# Mutating a nanobody against a plasmid stabilization system protein

The target, a plasmid stabilization system protein: MSRTILLEKHALKFLEKLDKDTACRIVEKLERLENDSIPPDARKLISLKQSSYRIRVGDYRILYRIEKDSIVVFSINKRSVVYKR

The starting nanobody: QVQLVESGGGLVQAGGSLRLSCAASGYTSDIIWVGWFRQAPGKEREGVAAMSRRSNLILYADSVKGRFTISRDKGKNTVYLQMDSLKPEDTATYYCAALTGVLFRRYVDHWGQGTQVTVSS

Predicted starting complex, target first:
Amino acid sequence: MSRTILLEKHALKFLEKLDKDTACRIVEKLERLENDSIPPDARKLISLKQSSYRIRVGDYRILYRIEKDSIVVFSINKRSVVYKR
Amino acid sequence: QVQLVESGGGLVQAGGSLRLSCAASGYTSDIIWVGWFRQAPGKEREGVAAMSRRSNLILYADSVKGRFTISRDKGKNTVYLQMDSLKPEDTATYYCAALTGVLFRRYVDHWGQGTQVTVSS
């Protein structure tokens, strides 16, 4: 049985706002988690209680956690150049 | 040229199960996902589950996680939706859909005609 990737509501809504090309690139990266849930570029988020990781696609950070039967993407954000006007 | 034919809908009591099938043909090279959407009366059509054509990546709406399972027939262009623990709020017309993008509704290229699922209390 393949791993199920679930996007929590906030991550799903963020992904839906992106242009097609950016959304496709992010989903392609998520597809690779099927074969390797902790790829070499993943960084563990030590401050979180569950096994949680960050991966990147361009300027975007994707945060996910590994649960018993699934990978749960709980955040997708653009990298923190957030103070630009 | 893409053709999607759904079957398996019906009337079922709450707690029951149904299995929907979608026979597909004529995919173009830009069709990347196949999945299921549903539309209840007076509501917008919403994504239920989708499966990548090129990997085992599967997406579910939160409302159906753990109750519905999407799958496909190996070697055939048939996609299934196994629906267990059905609730009255699952009542809707269910549509098979072929998608050119990675998001549910926004990138649907082709819709099937739909099959009715009615869950009685």
């Amino acid at each position: 049985m393949s791993r199920t990737i679930l996007l929590e509501k906030h991550a799903l809504k963020f992904l839906e706002k992106l242009d097609k090309d950016t959304a496709c690139r992010i989903v392609e990266k998520l597809e690779r988690l099927e074969n390797d849930s902790i790829p070499p570029d993943a960084r563990k988020l030590i401050s979180l209680k569950q096994s949680s990781y960050r991966i990147r696609v361009g300027d975007y950070r994707i945060l996910y956690r590994i649960e018993k039967d699934s990978i749960v993407v709980f955040s997708i954000n653009k990298r923190s150049v957030v103070y630009k006007r | 040229q893409v053709q999607l034919v759904e079957s398996g809908g019906g009337l079922v009591q709450a707690g029951g199960s149904l299995r929907l099938s979608c026979a597909a043909s004529g995919y173009t090279s830009d069709i990347i996902w196949v999945g299921w959407f549903r539309q209840a009366p007076g509501k917008e059509r919403e994504g239920v589950a989708a499966m990548s054509r090129r990997s085992n990546l599967i997406l579910y709406a939160d409302s159906v996680k753990g109750r519905f399972t999407i799958s496909r027939d190996k070697g055939k262009n048939t996609v299934y939706l196994q629906m267990d623990s059905l609730k009255p709020e699952d009542t809707a017309t269910y549509y098979c859909a072929a998608l050119t993008g990675v998001l549910f509704r926004r990138y649907v290229d082709h819709w099937g005609q739909g099959t009715q699922v009615t869950v009685s209390s």

The site spanned a target strand, Thr4 to Leu7, and helical stretches between Lys9 and Glu34, mixing hydrophobic and charged side chains. Every structure and outcome here reflects a computed view of the interface, with nothing measured at the bench.

Each mutant was built on and compared with the incumbent, the best design so far, initially a nanobody with no reliably modelled binding position. Numbering is sequential along each chain rather than by antibody convention, and residues are the binder's unless assigned to the target.

## Pro55, Met103, Lys106 and Phe107

The binder received proline in place of Ser55, methionine in place of Leu103, lysine in place of Arg106 and phenylalanine in place of Tyr107, and predicted binding suffered. Neither design docked convincingly, so contacts offered no explanation.

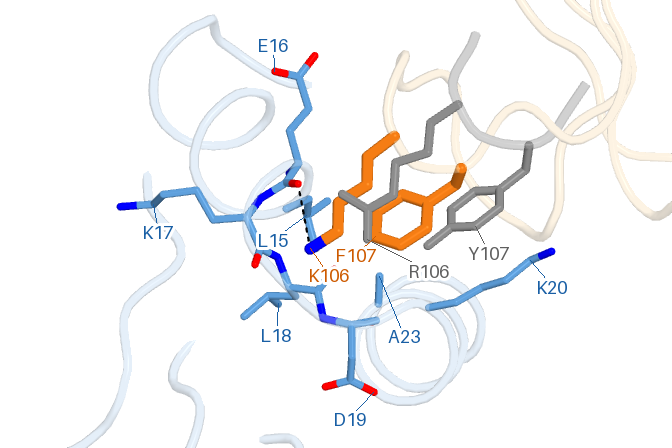
Lys106 and Phe107 near target Leu15 to Lys20, with old side chains gray, new ones orange and target residues blue. Here and below, any dashes link polar atoms that lie close in one sampled model; the description keeps to bonds found in a majority of the models.

## Lys52, Tyr106 and Val107

For lysine in place of Ser52, tyrosine in place of Arg106 and valine in place of Tyr107, the prediction was weaker binding. These CDR2 and CDR3 changes again left the interface unresolved.

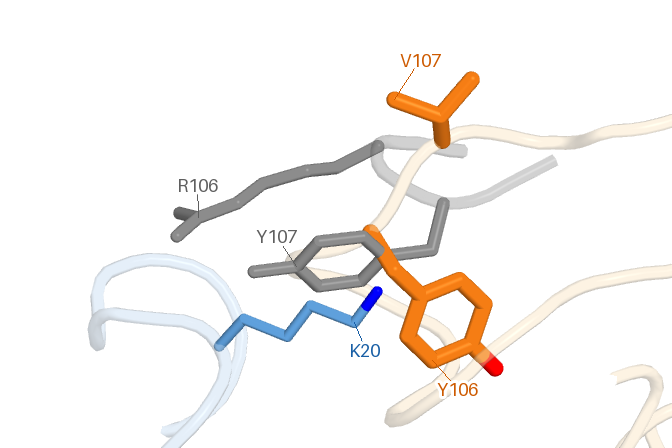
Tyr106 and Val107 with target Lys20.

## Gln33, Leu58 and Val103

With glutamine in place of Trp33, leucine in place of Ile58 and valine in place of Leu103, the computed outlook improved. A credible complex emerged. In CDR2, Leu58 rested against target Thr4 and Leu6 and hydrogen-bonded backbone to backbone with target Ile5, as neighbouring strands do. In CDR3, Val103 met target Leu12 and Glu16, while Gln33 in CDR1 made no consistent contact. No mutation could take sole credit, and all three entered the incumbent.

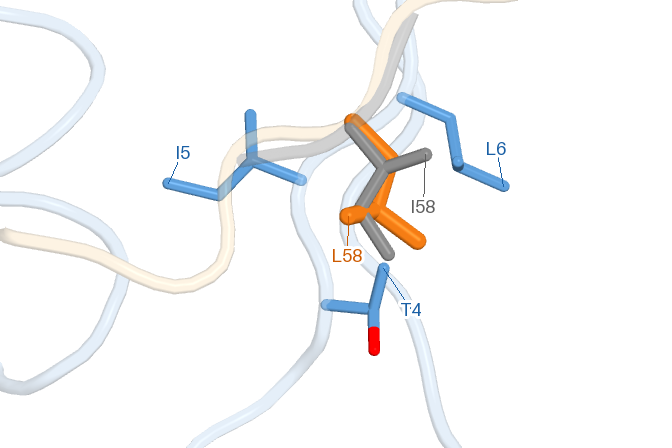
Leu58 with target Thr4, Ile5 and Leu6.

## Tyr59

Tyrosine in place of Leu59 was flagged as lowering predicted affinity. This CDR2 leucine had touched target Leu7 and Leu12, whereas tyrosine kept only Leu12. Leu57 gained contact with target Leu7 and Glu31, and Leu58 a backbone hydrogen bond to target Leu7, without compensating. The bulkier, polar-tipped ring probably fitted this hydrophobic patch less well.

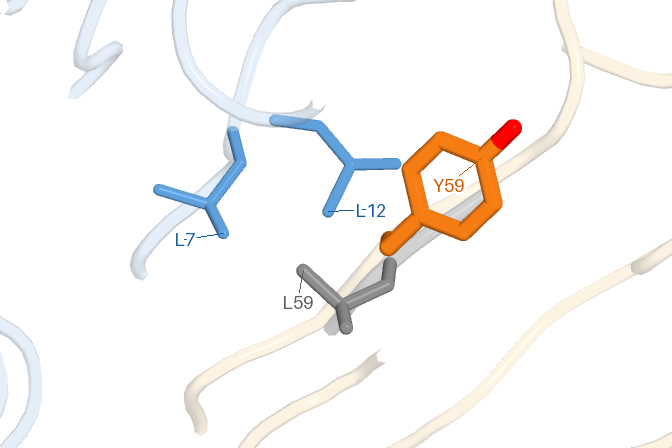
Tyr59 with target Leu7 and Leu12.

## Val58 and Ile104

The mutant with valine in place of Leu58 and isoleucine in place of Phe104 was modelled as a far looser binder than the incumbent. Its position on the target became uncertain. Phe104 had only grazed target Glu16, so shortening the strand-pairing Leu58 was the likelier cause, though this was not isolated.

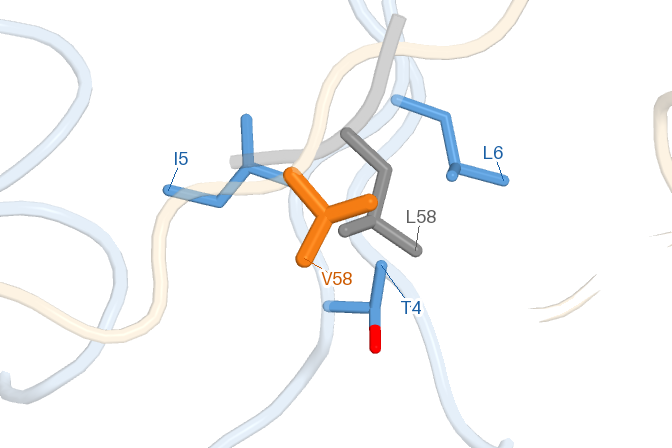
Val58 with target Thr4, Ile5 and Leu6.

## His54, Val57, Ala103 and Ser107

The sequence with histidine in place of Arg54, valine in place of Leu57, alanine in place of Val103 and serine in place of Tyr107 was predicted to bind far more loosely. No dependable complex remained. Arg54 had formed a salt bridge with target Glu31, which mostly neutral histidine would struggle to replace. The other mutations shrank side chains that had touched target Ile5, Leu12, Glu16 and Lys20.

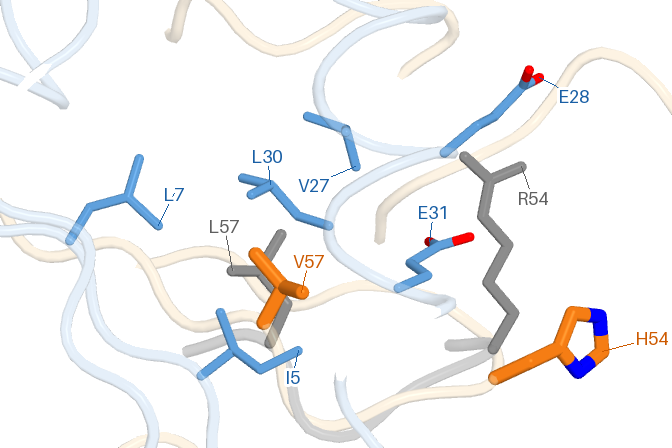
His54 and Val57 with target Ile5, Leu7, Val27 and Glu31.

## Tyr56, Pro101, Thr103 and Gly104

The binder was given tyrosine in place of Asn56, proline in place of Gly101, threonine in place of Val103 and glycine in place of Phe104, and a severe impairment was predicted. Docking became unreliable. Asn56 had hydrogen-bonded to the backbone of target Ile5 and to target Glu34, an arrangement a large ring might disrupt. Moving proline and glycine into CDR3 could also have reshaped that loop.

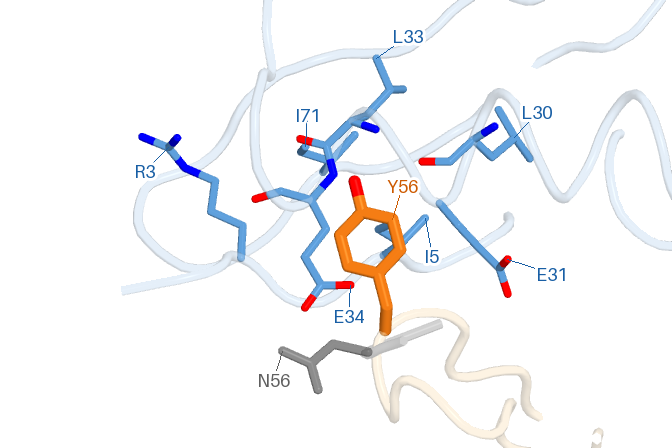
Tyr56 with target Ile5, Glu31 and Glu34.

## Tyr55 and Asn106

The computed call on tyrosine in place of Ser55 and asparagine in place of Arg106 was sharply weaker binding. The mutant found no clear placement. Ser55 had hydrogen-bonded to target Glu31, while Arg106 only brushed target Leu18. Tyrosine also has a hydroxyl, but probably held it too far out to substitute.

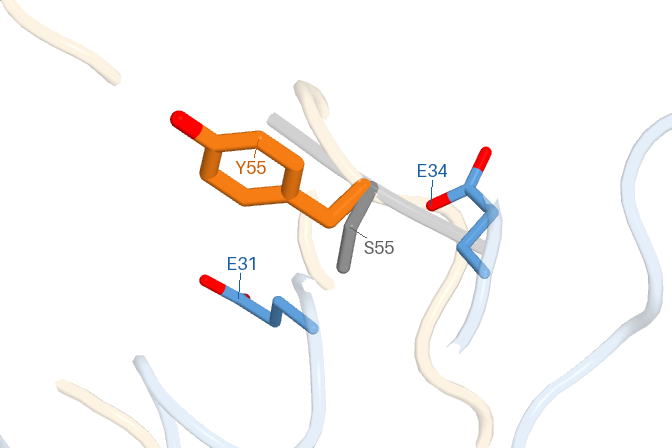
Tyr55 with target Glu31 and Glu34.

## Thr57, Val58 and Ser107

With threonine in place of Leu57, valine in place of Leu58 and serine in place of Tyr107, predicted binding looked much poorer. The interface lost definition. Both leucines had covered the target strand, and shorter replacements plausibly covered it less. Tyr107 had packed against target Lys20 and hydrogen-bonded to its backbone, which serine might not reach.

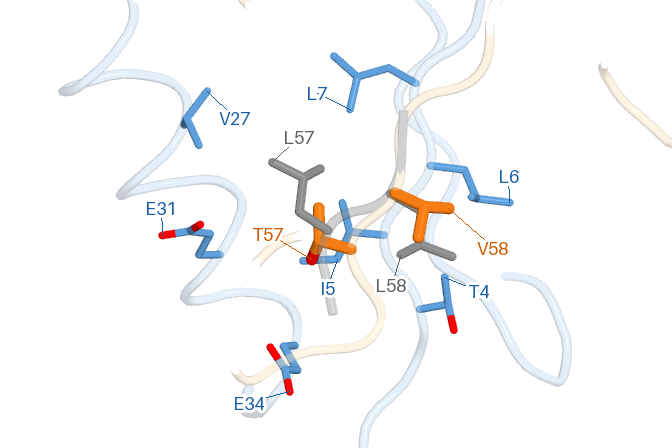
Thr57 and Val58 with target Thr4 to Leu7.

## His55 and Trp100

Histidine in place of Ser55 with tryptophan in place of Thr100 was flagged for a steep fall in computed affinity. No trustworthy pose survived. Rings replaced two small hydroxyl-bearing residues that had hydrogen-bonded to target Glu31 and Lys20, respectively, and either could have crowded its partner.

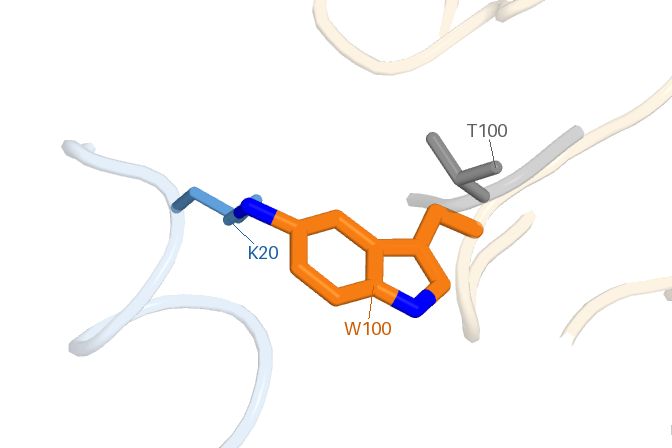
Trp100 with target Lys20.

## Trp54, Asp55, Ile57 and Phe102

Tryptophan in place of Arg54, aspartate in place of Ser55, isoleucine in place of Leu57 and phenylalanine in place of Val102 gave a much looser predicted binder. It could not be placed with confidence. Beside target Glu31, a positive charge was removed and a negative one added, possibly causing repulsion. Phenylalanine may also have overfilled Val102's spot against target Ala23, Cys24 and Val27.

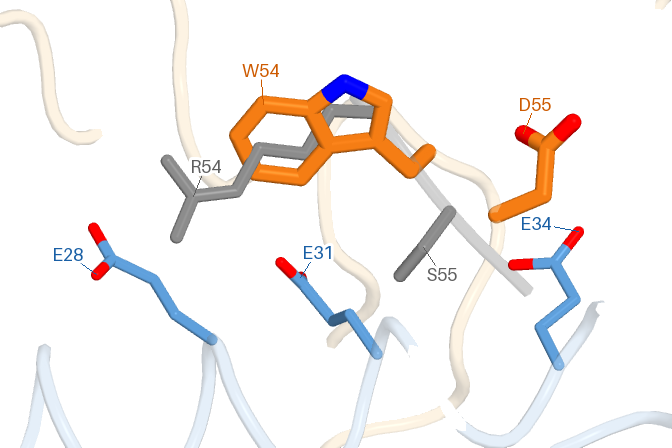
Trp54 and Asp55 with target Glu28, Glu31 and Glu34.

## Phe101

The sequence containing phenylalanine in place of Gly101 was expected to bind more loosely. Glycine had scarcely touched target Lys20, yet this mutation alone left the pose in doubt. CDR3 may have needed glycine's flexibility or small size.

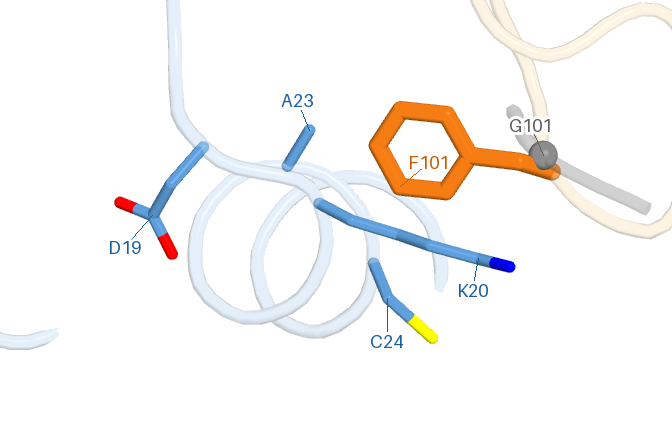
Phe101 with target Asp19, Lys20, Ala23 and Cys24.

## Ile58 and Arg107

Isoleucine in place of Leu58 and arginine in place of Tyr107 changed the binder, with a loss in predicted binding. Isoleucine preserved the strand contacts. Arginine, however, gave up tyrosine's hold on target Lys20, and Thr100 lost its hydrogen bonds to that lysine. Repulsion between positive charges was a plausible but unproven cause.

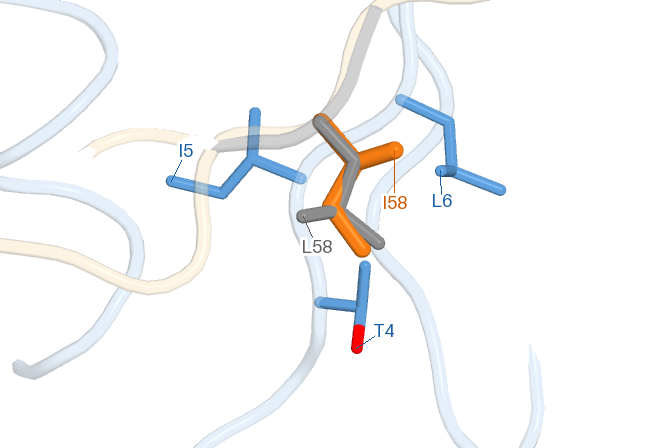
Ile58 with target Thr4, Ile5 and Leu6.

## Ser28 and Leu103

For serine in place of Thr28 and leucine in place of Val103, the prediction pointed down. Position 28 never engaged the target steadily. Leu103 lost valine's contacts with target Leu12 and Glu16, Val102 left target Val27, and Thr100's backbone released target Lys20. Although Leu57 gained target Glu31, the larger residue at 103 seemed to unsettle CDR3.

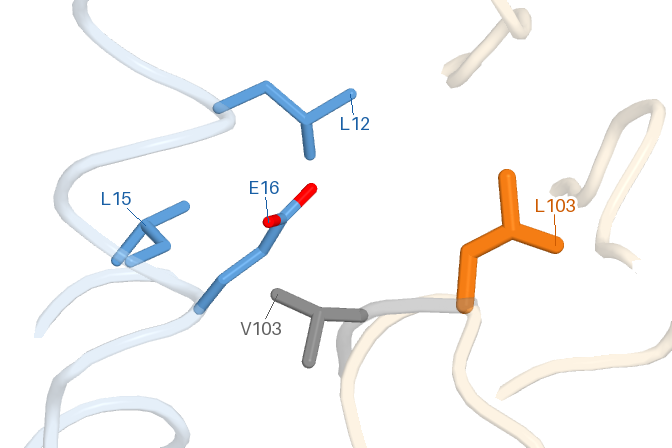
Leu103 with target Leu12, Leu15 and Glu16.

## Asp56, Asn57, Phe58 and Leu104

With aspartate in place of Asn56, asparagine in place of Leu57, phenylalanine in place of Leu58 and leucine in place of Phe104, the modelled outlook was strongly negative. No convincing complex formed. Three consecutive residues facing the target strand changed together, and Asp56 could have repelled target Glu34, the asparagine's former partner.

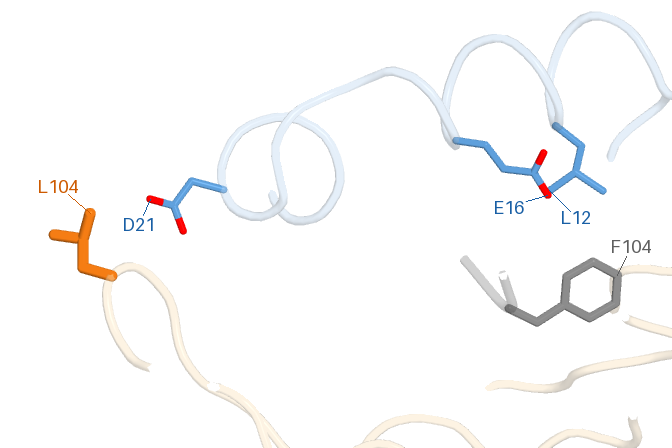
Leu104 with target Leu12, Glu16 and Asp21.

## Lys32 and Gln104

Lysine in place of Ile32 with glutamine in place of Phe104 was flagged as raising predicted affinity. Where phenylalanine had made glancing contact, glutamine packed against target Glu16 and hydrogen-bonded to its backbone, so an amide seemed to suit this polar spot. Lys32 lightly touched target Cys24 and Glu28, whereas isoleucine had made no steady contact.

Leu57 gained target Leu30 and Glu31, while Arg54's salt bridge and Thr100's backbone hydrogen bond disappeared, suggesting neither was essential. Both mutations were kept, their separate contributions unknown.

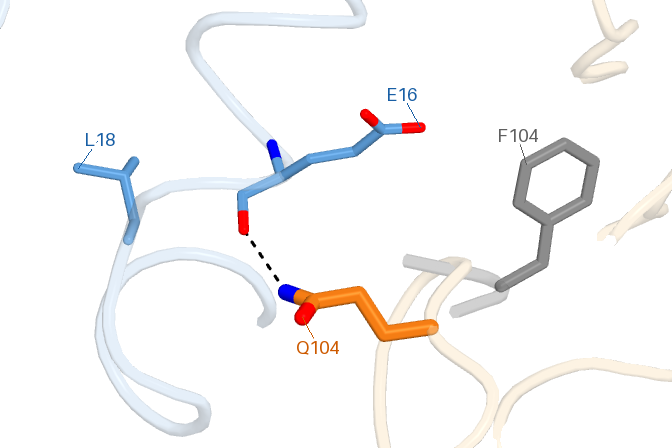
Gln104 with target Glu16 and Leu18.

## Phe33

The mutant with phenylalanine in place of Gln33 was computed to be a far tighter binder than the incumbent. Glutamine had lacked a steady partner, but the ring packed against target Val27, and framework Tyr60 gained target Leu6. Leu57 lost target Leu30, and Val102 lost target Ala23 and Cys24.

Covering the hydrophobic valine probably drove the gain. The starting design had carried tryptophan here without docking clearly, so ring size or the surrounding mutations may also have mattered. Phe33 joined the incumbent.

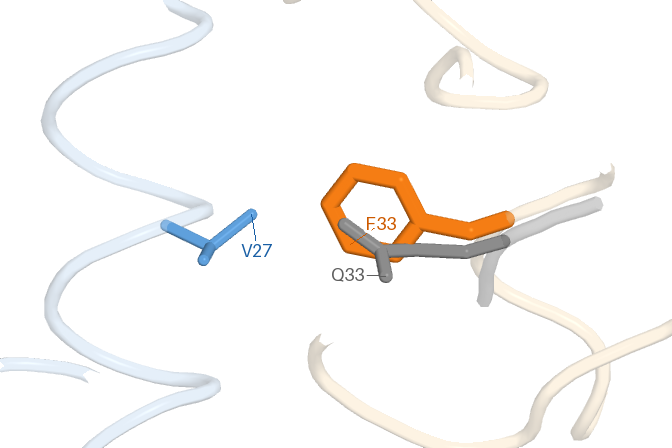
Phe33 with target Val27.

## Asp103, Pro105, Asn107 and Ser109

The sequence with aspartate in place of Val103, proline in place of Arg105, asparagine in place of Tyr107 and serine in place of Asp109 was predicted to bind more tightly. Val103 had by then only skimmed target Glu16, and aspartate packed against it despite their like charges. Asn107 touched target Lys20 less than tyrosine had, and positions 105 and 109 stayed uninvolved.

The mutated residues' own contacts thus explained little. Nearby, Arg106 gained hydrogen bonds to the backbone of target Glu16 and Leu18, and Gln104 switched to that glutamate's side chain, while Leu59 lost target Leu7. A better-arranged CDR3 may have been responsible. All four mutations were carried forward.

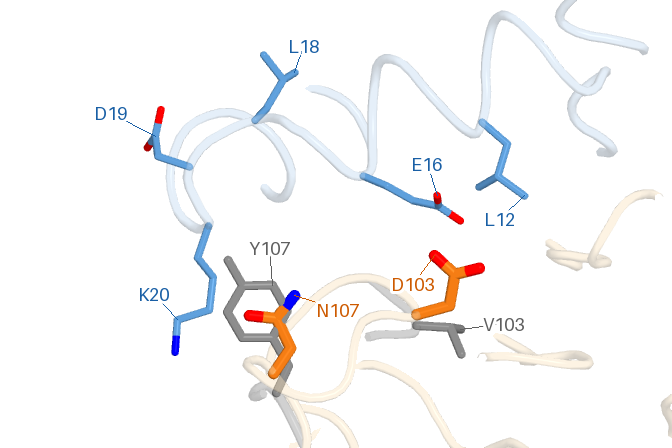
Asp103 and Asn107 with target Leu12, Glu16 and Lys20.

## Val52, Gln55 and Arg58

The binder took valine in place of Ser52, glutamine in place of Ser55 and arginine in place of Leu58, and predicted binding fell greatly. The pose became indeterminate. Both serines had hydrogen-bonded to target Glu31, and valine had no hydroxyl to offer, while glutamine was perhaps too long. Arginine also put a charge where leucine had lain against target Thr4 and Leu6.

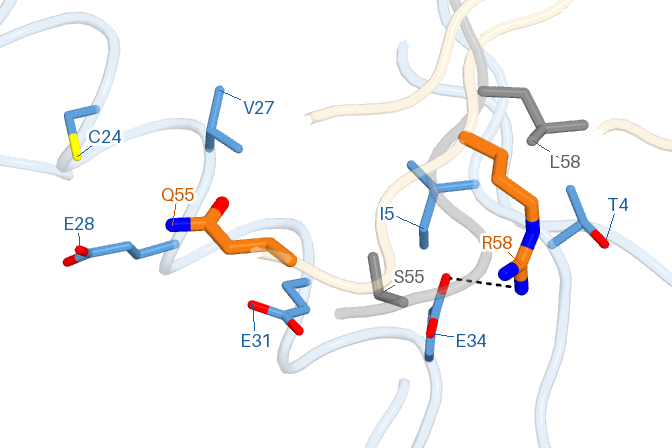
Gln55 and Arg58 with target Thr4, Ile5, Glu31 and Glu34.

## The resulting design and the target's preferences

The best design overall: QVQLVESGGGLVQAGGSLRLSCAASGYTSDIKFVGWFRQAPGKEREGVAAMSRRSNLLLYADSVKGRFTISRDKGKNTVYLQMDSLKPEDTATYYCAALTGVDQPRNVSHWGQGTQVTVSS

It differed from the start by Lys32, Phe33, Leu58, Asp103, Gln104, Pro105, Asn107 and Ser109. Its interface was confidently modelled and its predicted binding far better.

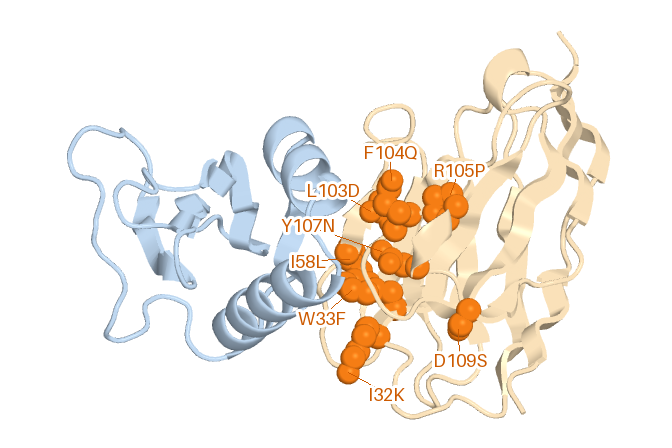
The final complex, with the target pale blue, the binder pale orange and side chains that differ from the start as orange spheres.

The predictions favored a CDR2 laid along the target strand, with Asn56 and Leu58 pairing with the backbone of target Ile5. Leucines at 57 to 59 covered target Ile5, Leu6, Leu12 and Val27, supported by framework Tyr60, Asp62 and Lys65 along target Leu6 to Lys9. Phenylalanine at 33, against target Val27, was the clearest single gain.

At the target's charged residues, they favored neutral hydrogen-bonding side chains: Ser52 and Ser55 for target Glu31, Asn56 for target Glu34, Thr100 for target Lys20 and Gln104 for target Glu16. In CDR3, Val102 met target Leu15 and Arg106 reached the target backbone. Asp103 was accepted in combination, which did not show that like charges helped.

They disfavored tyrosine at 59 and phenylalanine at 101, each tested alone. Less certainly, because the mutations came in groups, they argued against bulk at 55, 56 or 100, shorter or polar residues at 57 and 58, and acidic residues facing target Glu31 and Glu34.